Client: A loop glutamine on my target, a Pseudoalteromonas sulfurtransferase, touches both chains of my antibody Fv.

The target is: MKIEVSQYFAMKLACETDCADVYQSMLTGQQDFVLIDVRSNEAYAKSHALGAVNIPTLQISELTMAQYSKAMPIVVYCWGPGCNGATKAAYKLAQMGYQVKEMVGGIHYWEDFERYPVNRRVSQAQN

The starting Fv is: VH: QVQLVESGGGVVRPGRSLRLSCAASGFTFSDHSMNWVRQAPGKGLEWVAYINMGGTIEYYRDSVKGRFTISRDDSKNTLYLQMNSLRTEDTAVYYCARNDRVKDSSGKTVYVMDVWGLGTTVTVSS VL: DIVMTQSPLSLSVTPGEPASISCRSSQSLLYRKGLILLDWYLQKPGHSPQLLIYLASNRASGVPDRFSGSGSGTEYTLKISRVEAEDVGVYYCMQHILFPGTFGQGTKLEIK

The predicted pose of the binder on its target:
């Protein structure tokens, strides 16, 4: 298999997005995609990116995706660079006919490096 | 034929609650973020609330924050506005408006409020 | 909040004559190069608002070419080259670069 270097990076730009672009779209009301956290339900409940819904990779199906038309762009994320869970989810969604991108860096980069807003379940906050 | 129809308005006393509905038809509702905009009698337009696709992000004007809740049920193609602790200054016609993609002259895409509903009237008086 | 200021607030025009409505914002509405998040709406008497001009200068579907929008930075203008009776109503500019989105006060257009 031979791929020109420029073609490889063009495909990478087409299939990936970053945390800053995702967050900026939310701040300006220009978000045109659904953000899906593909981690476990338990991980999502503890902390997840602002605006994310949860559909674990193993639960991605025609039923769980039925509320989204095929024309709705999807952005997926998982834990971060040490985890290929988001890539597996993106592949599955692409095979189902969705337009999908992976958010590079996942929740670790979103929360720990960028310090962007997260939602948490009440049991994690002292009150 | 894209259509938005509001309902649930009425006359109530201050401190009471109302729930507005906006029924959408003629388009894929789940693909669009939505707004509520209001207009007091004889006054201009005032944005009230926004909800994104999927309903995971909500924004409110400061004067209604904590009292109003925007929500959506994509299975019913319906947008809602729960209005609690109503005040006389909330008296207005309430419109729902969808955001849709438009292109500028260079082909770049952004979202604007392209379709508005007919409005439903809320009167809060003692 | 971004303050949107329209001028004039009321305008009386002879049919066939031009009209001009100004809108000033308290800060720049440039989202990125070439994208200005400023729209114009027309509310005809007894009707809900309708989108007229989007992104400062683009006509919405079905809007006659006698309507044009221009401007940049903090100054924007809606022009009607030849006013017709069907153009009566209240014109609003609106910014949506930041939440909360905000409208101008409105400009009422009437026929003399």
């Amino acid at each position: 298999m031979k791929i020109e270097v420029s073609q490889y990076f063009a495909m990478k730009l087409a299939c990936e997005t970053d945390c800053a672009d995702v967050y900026q779209s939310m701040l300006t009301g220009q978000q045109d995609f659904v953000l899906i956290d593909v981690r476990s339900n338990e991980a999502y409940a503890k902390s997840h990116a602002l605006g994310a819904v949860n559909i674990p990779t193993l639960q991605i199906s025609e039923l769980t995706m039925a509320q989204y038309s095929k024309a709705m762009p999807i952005v997926v994320y998982c834990w971060g660079p040490g985890c290929n869970g988001a890539t597996k989810a993106a592949y599955k969604l692409a095979q189902m006919g969705y337009q999908v991108k992976e958010m590079v860096g996942g929740i670790h980069y979103w929360e720990d490096f960028e310090r962007y807003p997260v939602n948490r379940r009440v049991s994690q906050a002292q009150n | 034929q894209v259509q938005l129809v509001e309902s649930g308005g009425g006359v109530v006393r201050p401190g009471r609650s109302l729930r507005l509905s906006c029924a959408a038809s003629g388009f894929t509702f789940s693909d669009h973020s939505m707004n509520w905009v209001r207009q007091a009698p004889g006054k201009g337009l005032e944005w009230v609330a926004y909800i994104n696709m999927g309903g995971t992000i909500e924004y409110y004007r400061d004067s209604v924050k904590g009292r109003f809740t925007i929500s959506r049920d994509d299975s019913k193609n319906t947008l809602y506005l729960q209005m609690n602790s109503l005040r006389t200054e909330d008296t207005a016609v309430y419109y729902c408006a969808r955001n849709d993609r438009v292109k500028d002259s260079s082909g770049k895409t952004v979202y604007v409020m392209d379709v508005w509903g007919l409005g439903t009237t809320v009167t809060v008086s003692s | 909040d971004i303050v949107m200021t329209q001028s004039p607030l009321s305008l009386s025009v002879t049919p066939g004559e031009p009209a001009s409505i100004s809108c000033r914002s308290s800060q720049s509405l440039l989202y990125r190069k070439g994208l200005i998040l400023l729209d114009w709406y027309l509310q005809k008497p007894g009707h809900s608002p309708q989108l007229l001009i989007y992104l400062a200068s683009n006509r919405a579907s079905g809007v006659p070419d006698r309507f044009s929008g221009s401007g940049s930075g903090t100054e924007y203008t809606l022009k009607i080259s030849r006013v017709e009776a069907e153009d009566v109503g209240v014109y609003y500019c609106m910014q949506h670069i930041l939440f909360p989105g905000t409208f101008g006060q409105g400009t009422k257009l009437e026929i003399k």

Consultant: That is Gln30, numbering sequentially along each chain. HC and LC mark the antibody's heavy and light chains, and the reference is the best design so far. All structures and binding effects here come from computation, not measurement.

Client: HC Met53 rests against target Gln31, Asp32 and Met72. Would HC M53K lose grip?

Consultant: Yes, its predicted grip loosens sharply, and no reliable pose emerges. Lysine's charge may be costly to bury beside Met72, even with Asp32 nearby. Methionine stays.

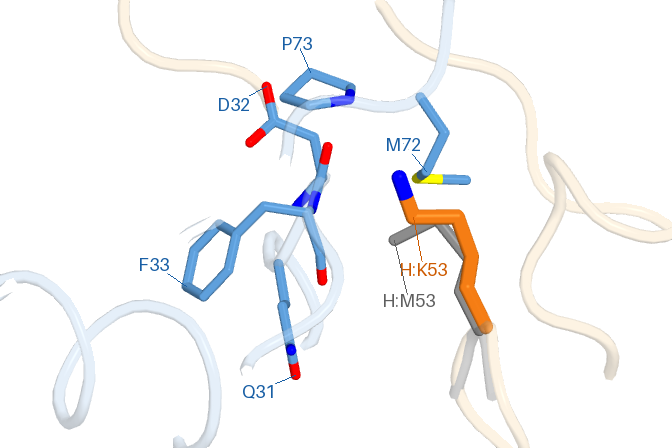
HC M53K overlaid on the earlier pose near target Gln31, Asp32 and Met72, with the old side chain gray, the new orange and the target blue. These views use one predicted model apiece and draw its polar contacts as dashes; the text goes by what most predictions agree on, which may be fewer bonds.

Client: LC Ile97 grazes target Thr28. Up, down or flat: binding after LC I97L?

Consultant: Flat, as modelled. Leucine also just brushes Thr28, so the shape of this side chain probably matters little. The reference stands.

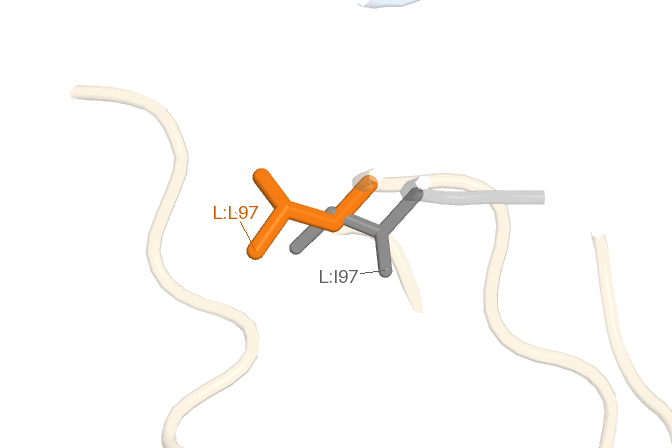
LC I97L, with no target residue close enough to draw.

Client: HC Tyr111 lies against target Asp32, and its backbone hydrogen-bonds to Gln30. Would HC Y111K outcompete the reference?

Consultant: Yes, it is predicted to, and it becomes the reference. Lysine keeps those contacts, leans on Gln30, hydrogen-bonds to the Gln31 backbone and forms a salt bridge with Asp32. HC Arg101 also pairs with Asp32, while LC Phe99 gains target Leu27 and Thr28. Charge pairing may contribute.

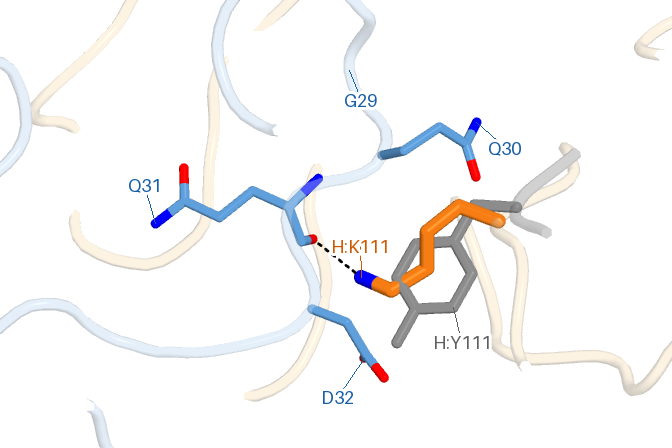
HC Y111K beside target Gln30, Gln31 and Asp32.

Client: LC Tyr31 covers target Thr28 and Gln30. Does LC Y31N give the target a stronger partner?

Consultant: No, a roughly equivalent one is expected, so tyrosine stays. Asparagine makes no lasting contact, and LC Leu37 leaves Gln30, but LC Arg32 reaches target Gln24, perhaps compensating.

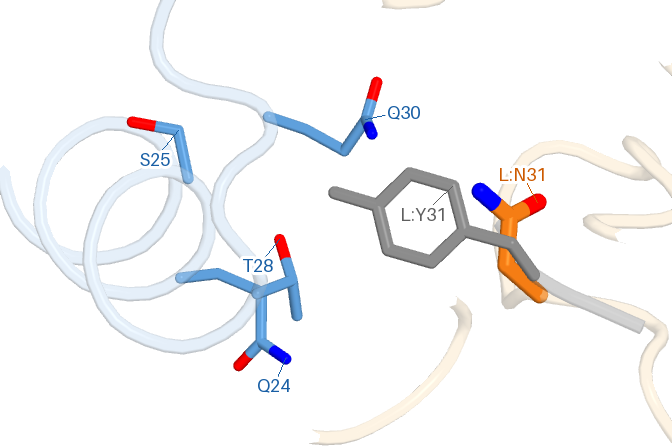
LC Y31N near target Thr28 and Gln30.

Client: LC Leu37 sits against target Gln30. Would LC L37H count as affinity-maturing?

Consultant: No, it severely erodes predicted affinity, so leucine remains. Without a trustworthy pose, I can only suggest that a rigid, polar ring fits poorly there.

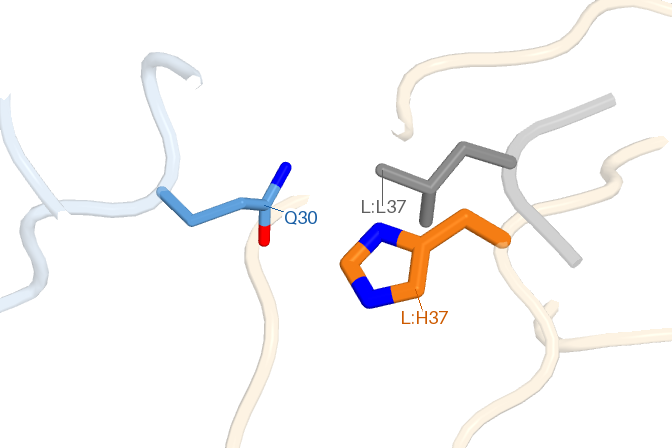
LC L37H beside target Gln30.

Client: HC Lys111 engages target Gln30, Gln31 and Asp32. Would HC K111L loosen the grip?

Consultant: No, the modelled grip tightens, making this the reference. Leucine gives up the salt bridge and Gln31 bond but keeps the backbone bond to Gln30 and the packing against Gln30 and Asp32. HC Arg101 adds a bond to the Asp32 backbone and contact with target Pro73, which may outweigh the losses.

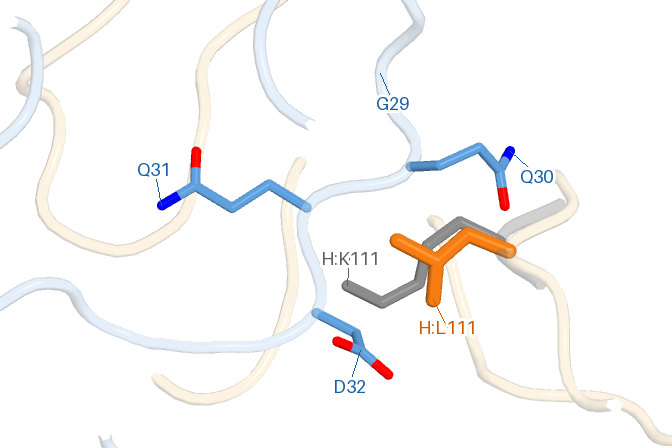
HC K111L beside target Gln30, Gln31 and Asp32.

Client: So HC Arg101 touches target Pro73 and holds Asp32 by salt bridge, hydrogen bond and packing. Is binding up, down or flat after HC R101Y?

Consultant: Far down, in the prediction. Tyrosine retains only the packing against Asp32, suggesting that arginine's charge and hydrogen bonding matter here. Arginine stays.

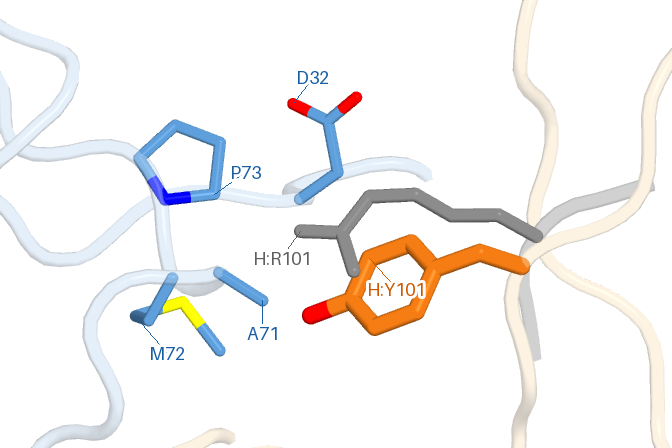
HC R101Y near target Asp32 and Pro73.

Client: HC Asn52 hydrogen-bonds to target Gln31. Would HC N52D outcompete the reference?

Consultant: No, it is expected to lose, and is dropped. Aspartate hardly reaches Gln31. It lacks asparagine's hydrogen-bond donor, and its charge may be unwelcome near a loop carrying Asp32.

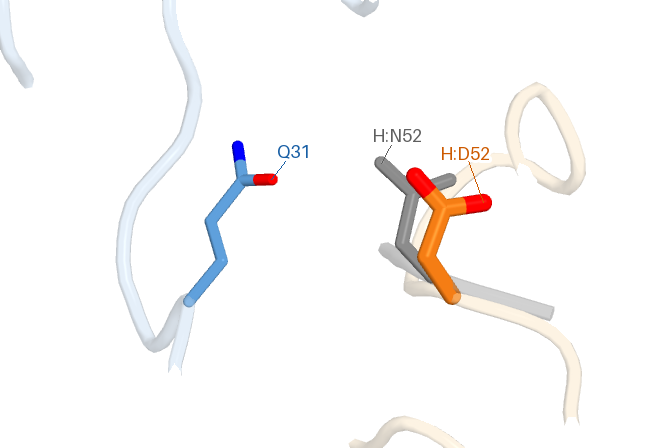
HC N52D beside target Gln31.

Client: LC Tyr31 now contacts target Gln24, Thr28 and Gln30, with a hydrogen bond to Thr28. Does LC Y31N make a stronger partner in this background?

Consultant: No, a comparable one by computation, and the reference holds. Asparagine again has no stable contact. The contacts don't explain why that costs so little.

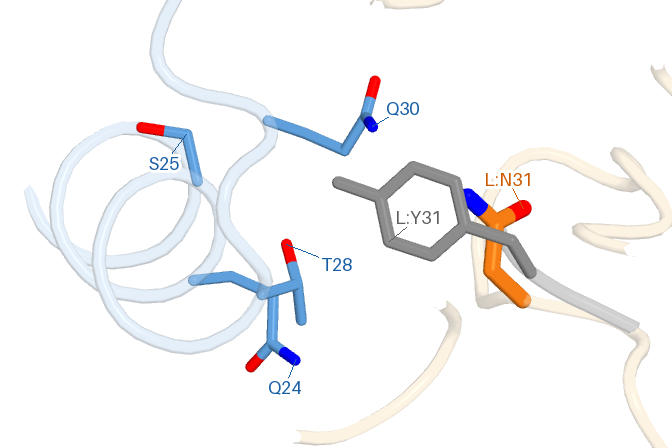
LC Y31N near target Gln24, Thr28 and Gln30.

Client: HC Ser33 and Gly54 have no steady partners, HC Met53 touches target Asp32 and Met72, and LC Phe99 spans target Leu27 to Gly29. Would HC S33N+M53Q+G54F + LC F99L mature affinity?

Consultant: Yes, predicted affinity improves, and all four mutations carry forward. HC Phe54 settles against target Phe33, Val34 and Met72. LC Leu99 contacts target Thr28 and Gly29 and bonds backbone to backbone with Leu27. HC Asn33 only skims Gly29, as HC Gln53 does Met72.

Elsewhere, HC Tyr59 gains packing with target Met26, and LC Leu37 with Thr28. HC Asp31 releases target Ser69 and Met72, and HC Asn52 loses its Gln31 bond. Covering a hydrophobic patch with an aromatic ring is a plausible benefit, but no mutation can be credited alone.

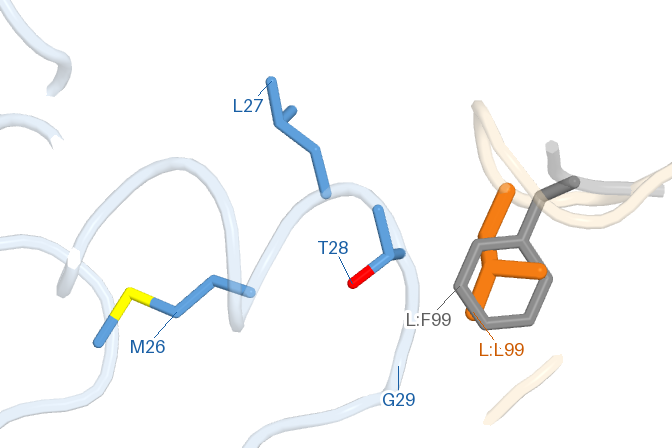
LC F99L beside target Leu27, Thr28 and Gly29.

Client: HC Leu111 now touches only target Gln30, through packing and its backbone bond. Would HC L111K lose grip?

Consultant: No, the computed grip tightens, and lysine returns to the reference. It keeps the Gln30 bond and regains the Gln31 backbone bond, without a salt bridge. LC Arg32 loses a salt bridge to target Asp21, and LC Leu37 leaves Gln30. Since leucine wins the earlier comparison, the preference probably depends on the surrounding mutations.

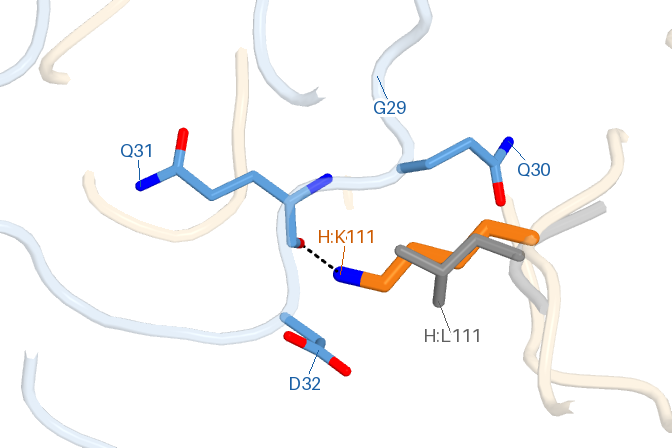
HC L111K beside target Gln30, Gln31 and Asp32.

Client: LC Tyr31 still lies across target Gln24, Thr28 and Gln30. Up, down or flat after LC Y31D?

Consultant: Flat, by prediction, so tyrosine remains. Aspartate merely grazes Gln24. LC Arg32 trades its bond to the target Asp21 backbone for salt bridges with Asp18 and Asp21 and contact with Ala20, possibly offsetting the lost ring.

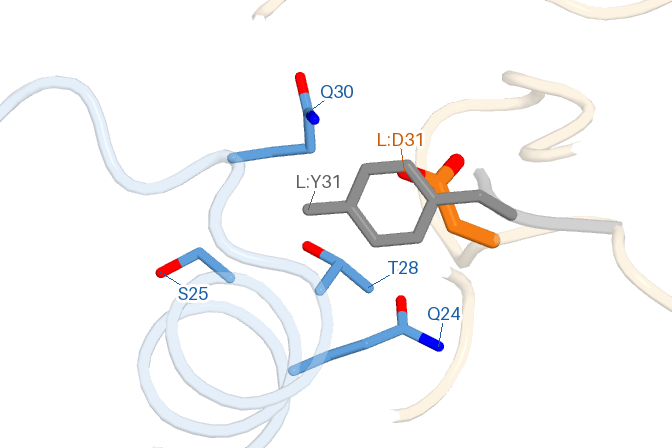
LC Y31D near target Gln24, Thr28 and Gln30.

Client: Consider HC F54G+I57V+K111Y + LC Y31H. HC Phe54 covers the patch around target Val34, and HC Ile57 touches target Met26, Leu50 and Gly51. HC Lys111 and LC Tyr31 have the contacts just described. Would this variant outcompete the reference?

Consultant: No, it is predicted to lose heavily and is set aside. It has no dependable pose. Stripping hydrophobic surface from HC positions 54 and 57 could hurt, and tyrosine trails lysine at HC 111 in the earlier comparison, but the effects cannot be separated.

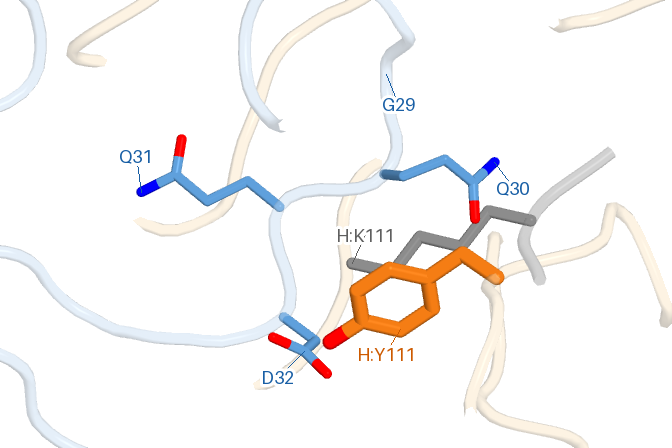
HC K111Y beside target Gln30, Gln31 and Asp32.

Client: LC Ile97 lightly brushes target Leu27 and Thr28. Does LC I97Y offer a stronger partner?

Consultant: No, about an equal one in the model, so isoleucine stays. Tyrosine hydrogen-bonds to target Gln24, perhaps only replacing a bond to water.

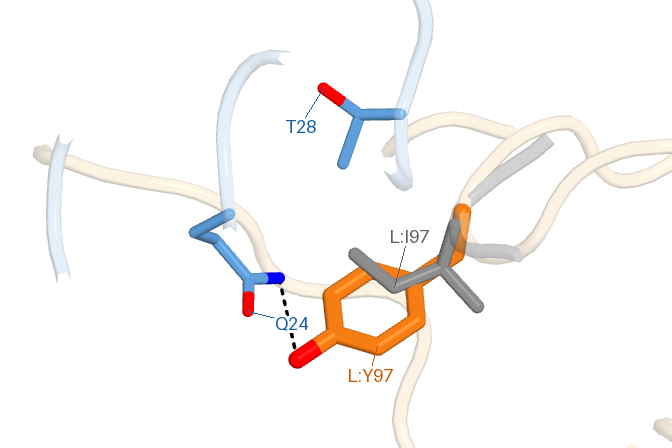
LC I97Y near target Gln24 and Thr28.

Client: Which design ranks best overall?

Consultant: The one carrying HC S33N+M53Q+G54F+Y111K + LC F99L. It is predicted to bind far better than the start, with a confidently modelled interface.

Its sequence is: VH: QVQLVESGGGVVRPGRSLRLSCAASGFTFSDHNMNWVRQAPGKGLEWVAYINQFGTIEYYRDSVKGRFTISRDDSKNTLYLQMNSLRTEDTAVYYCARNDRVKDSSGKTVKVMDVWGLGTTVTVSS VL: DIVMTQSPLSLSVTPGEPASISCRSSQSLLYRKGLILLDWYLQKPGHSPQLLIYLASNRASGVPDRFSGSGSGTEYTLKISRVEAEDVGVYYCMQHILLPGTFGQGTKLEIK

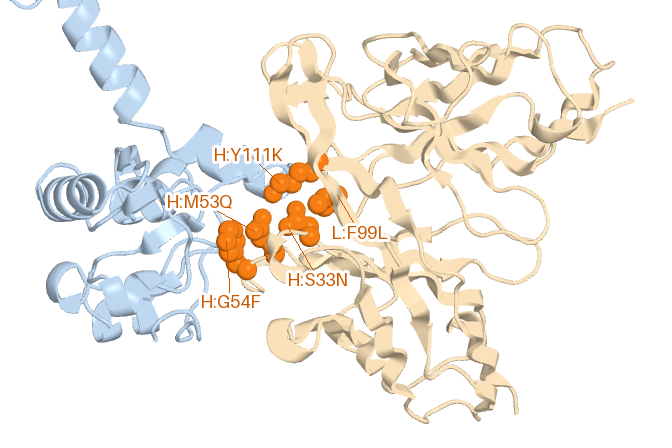
The final complex, with the target pale blue, the binder pale orange and side chains that differ from the start as orange spheres.

Client: What does this target want from a binder?

Consultant: The predictions favor hydrophobic cover combined with hydrogen bonds to the target's backbone. Aromatic HC Phe54 covers target Phe33, Val34 and Met72. Aliphatic HC Ile57 meets target Met26 and Leu50, while LC Leu37, Leu98 and Leu99 line target Leu27 and Thr28. Polar HC Asn33, Thr56, Tyr59 and Lys111 bond to the backbones of target Gly29, Gly51, Met26 and Gln31, respectively.

HC 111 also holds target Gln30 through its own backbone, and suits lysine or leucine depending on context. LC 31 and 97 tolerate the single mutations tried. The predictions disfavor lysine at HC 53, aspartate at HC 52, histidine at LC 37 and tyrosine in place of HC Arg101. Shrinking HC 54 and 57 also looks risky, though that evidence comes only from a combined variant.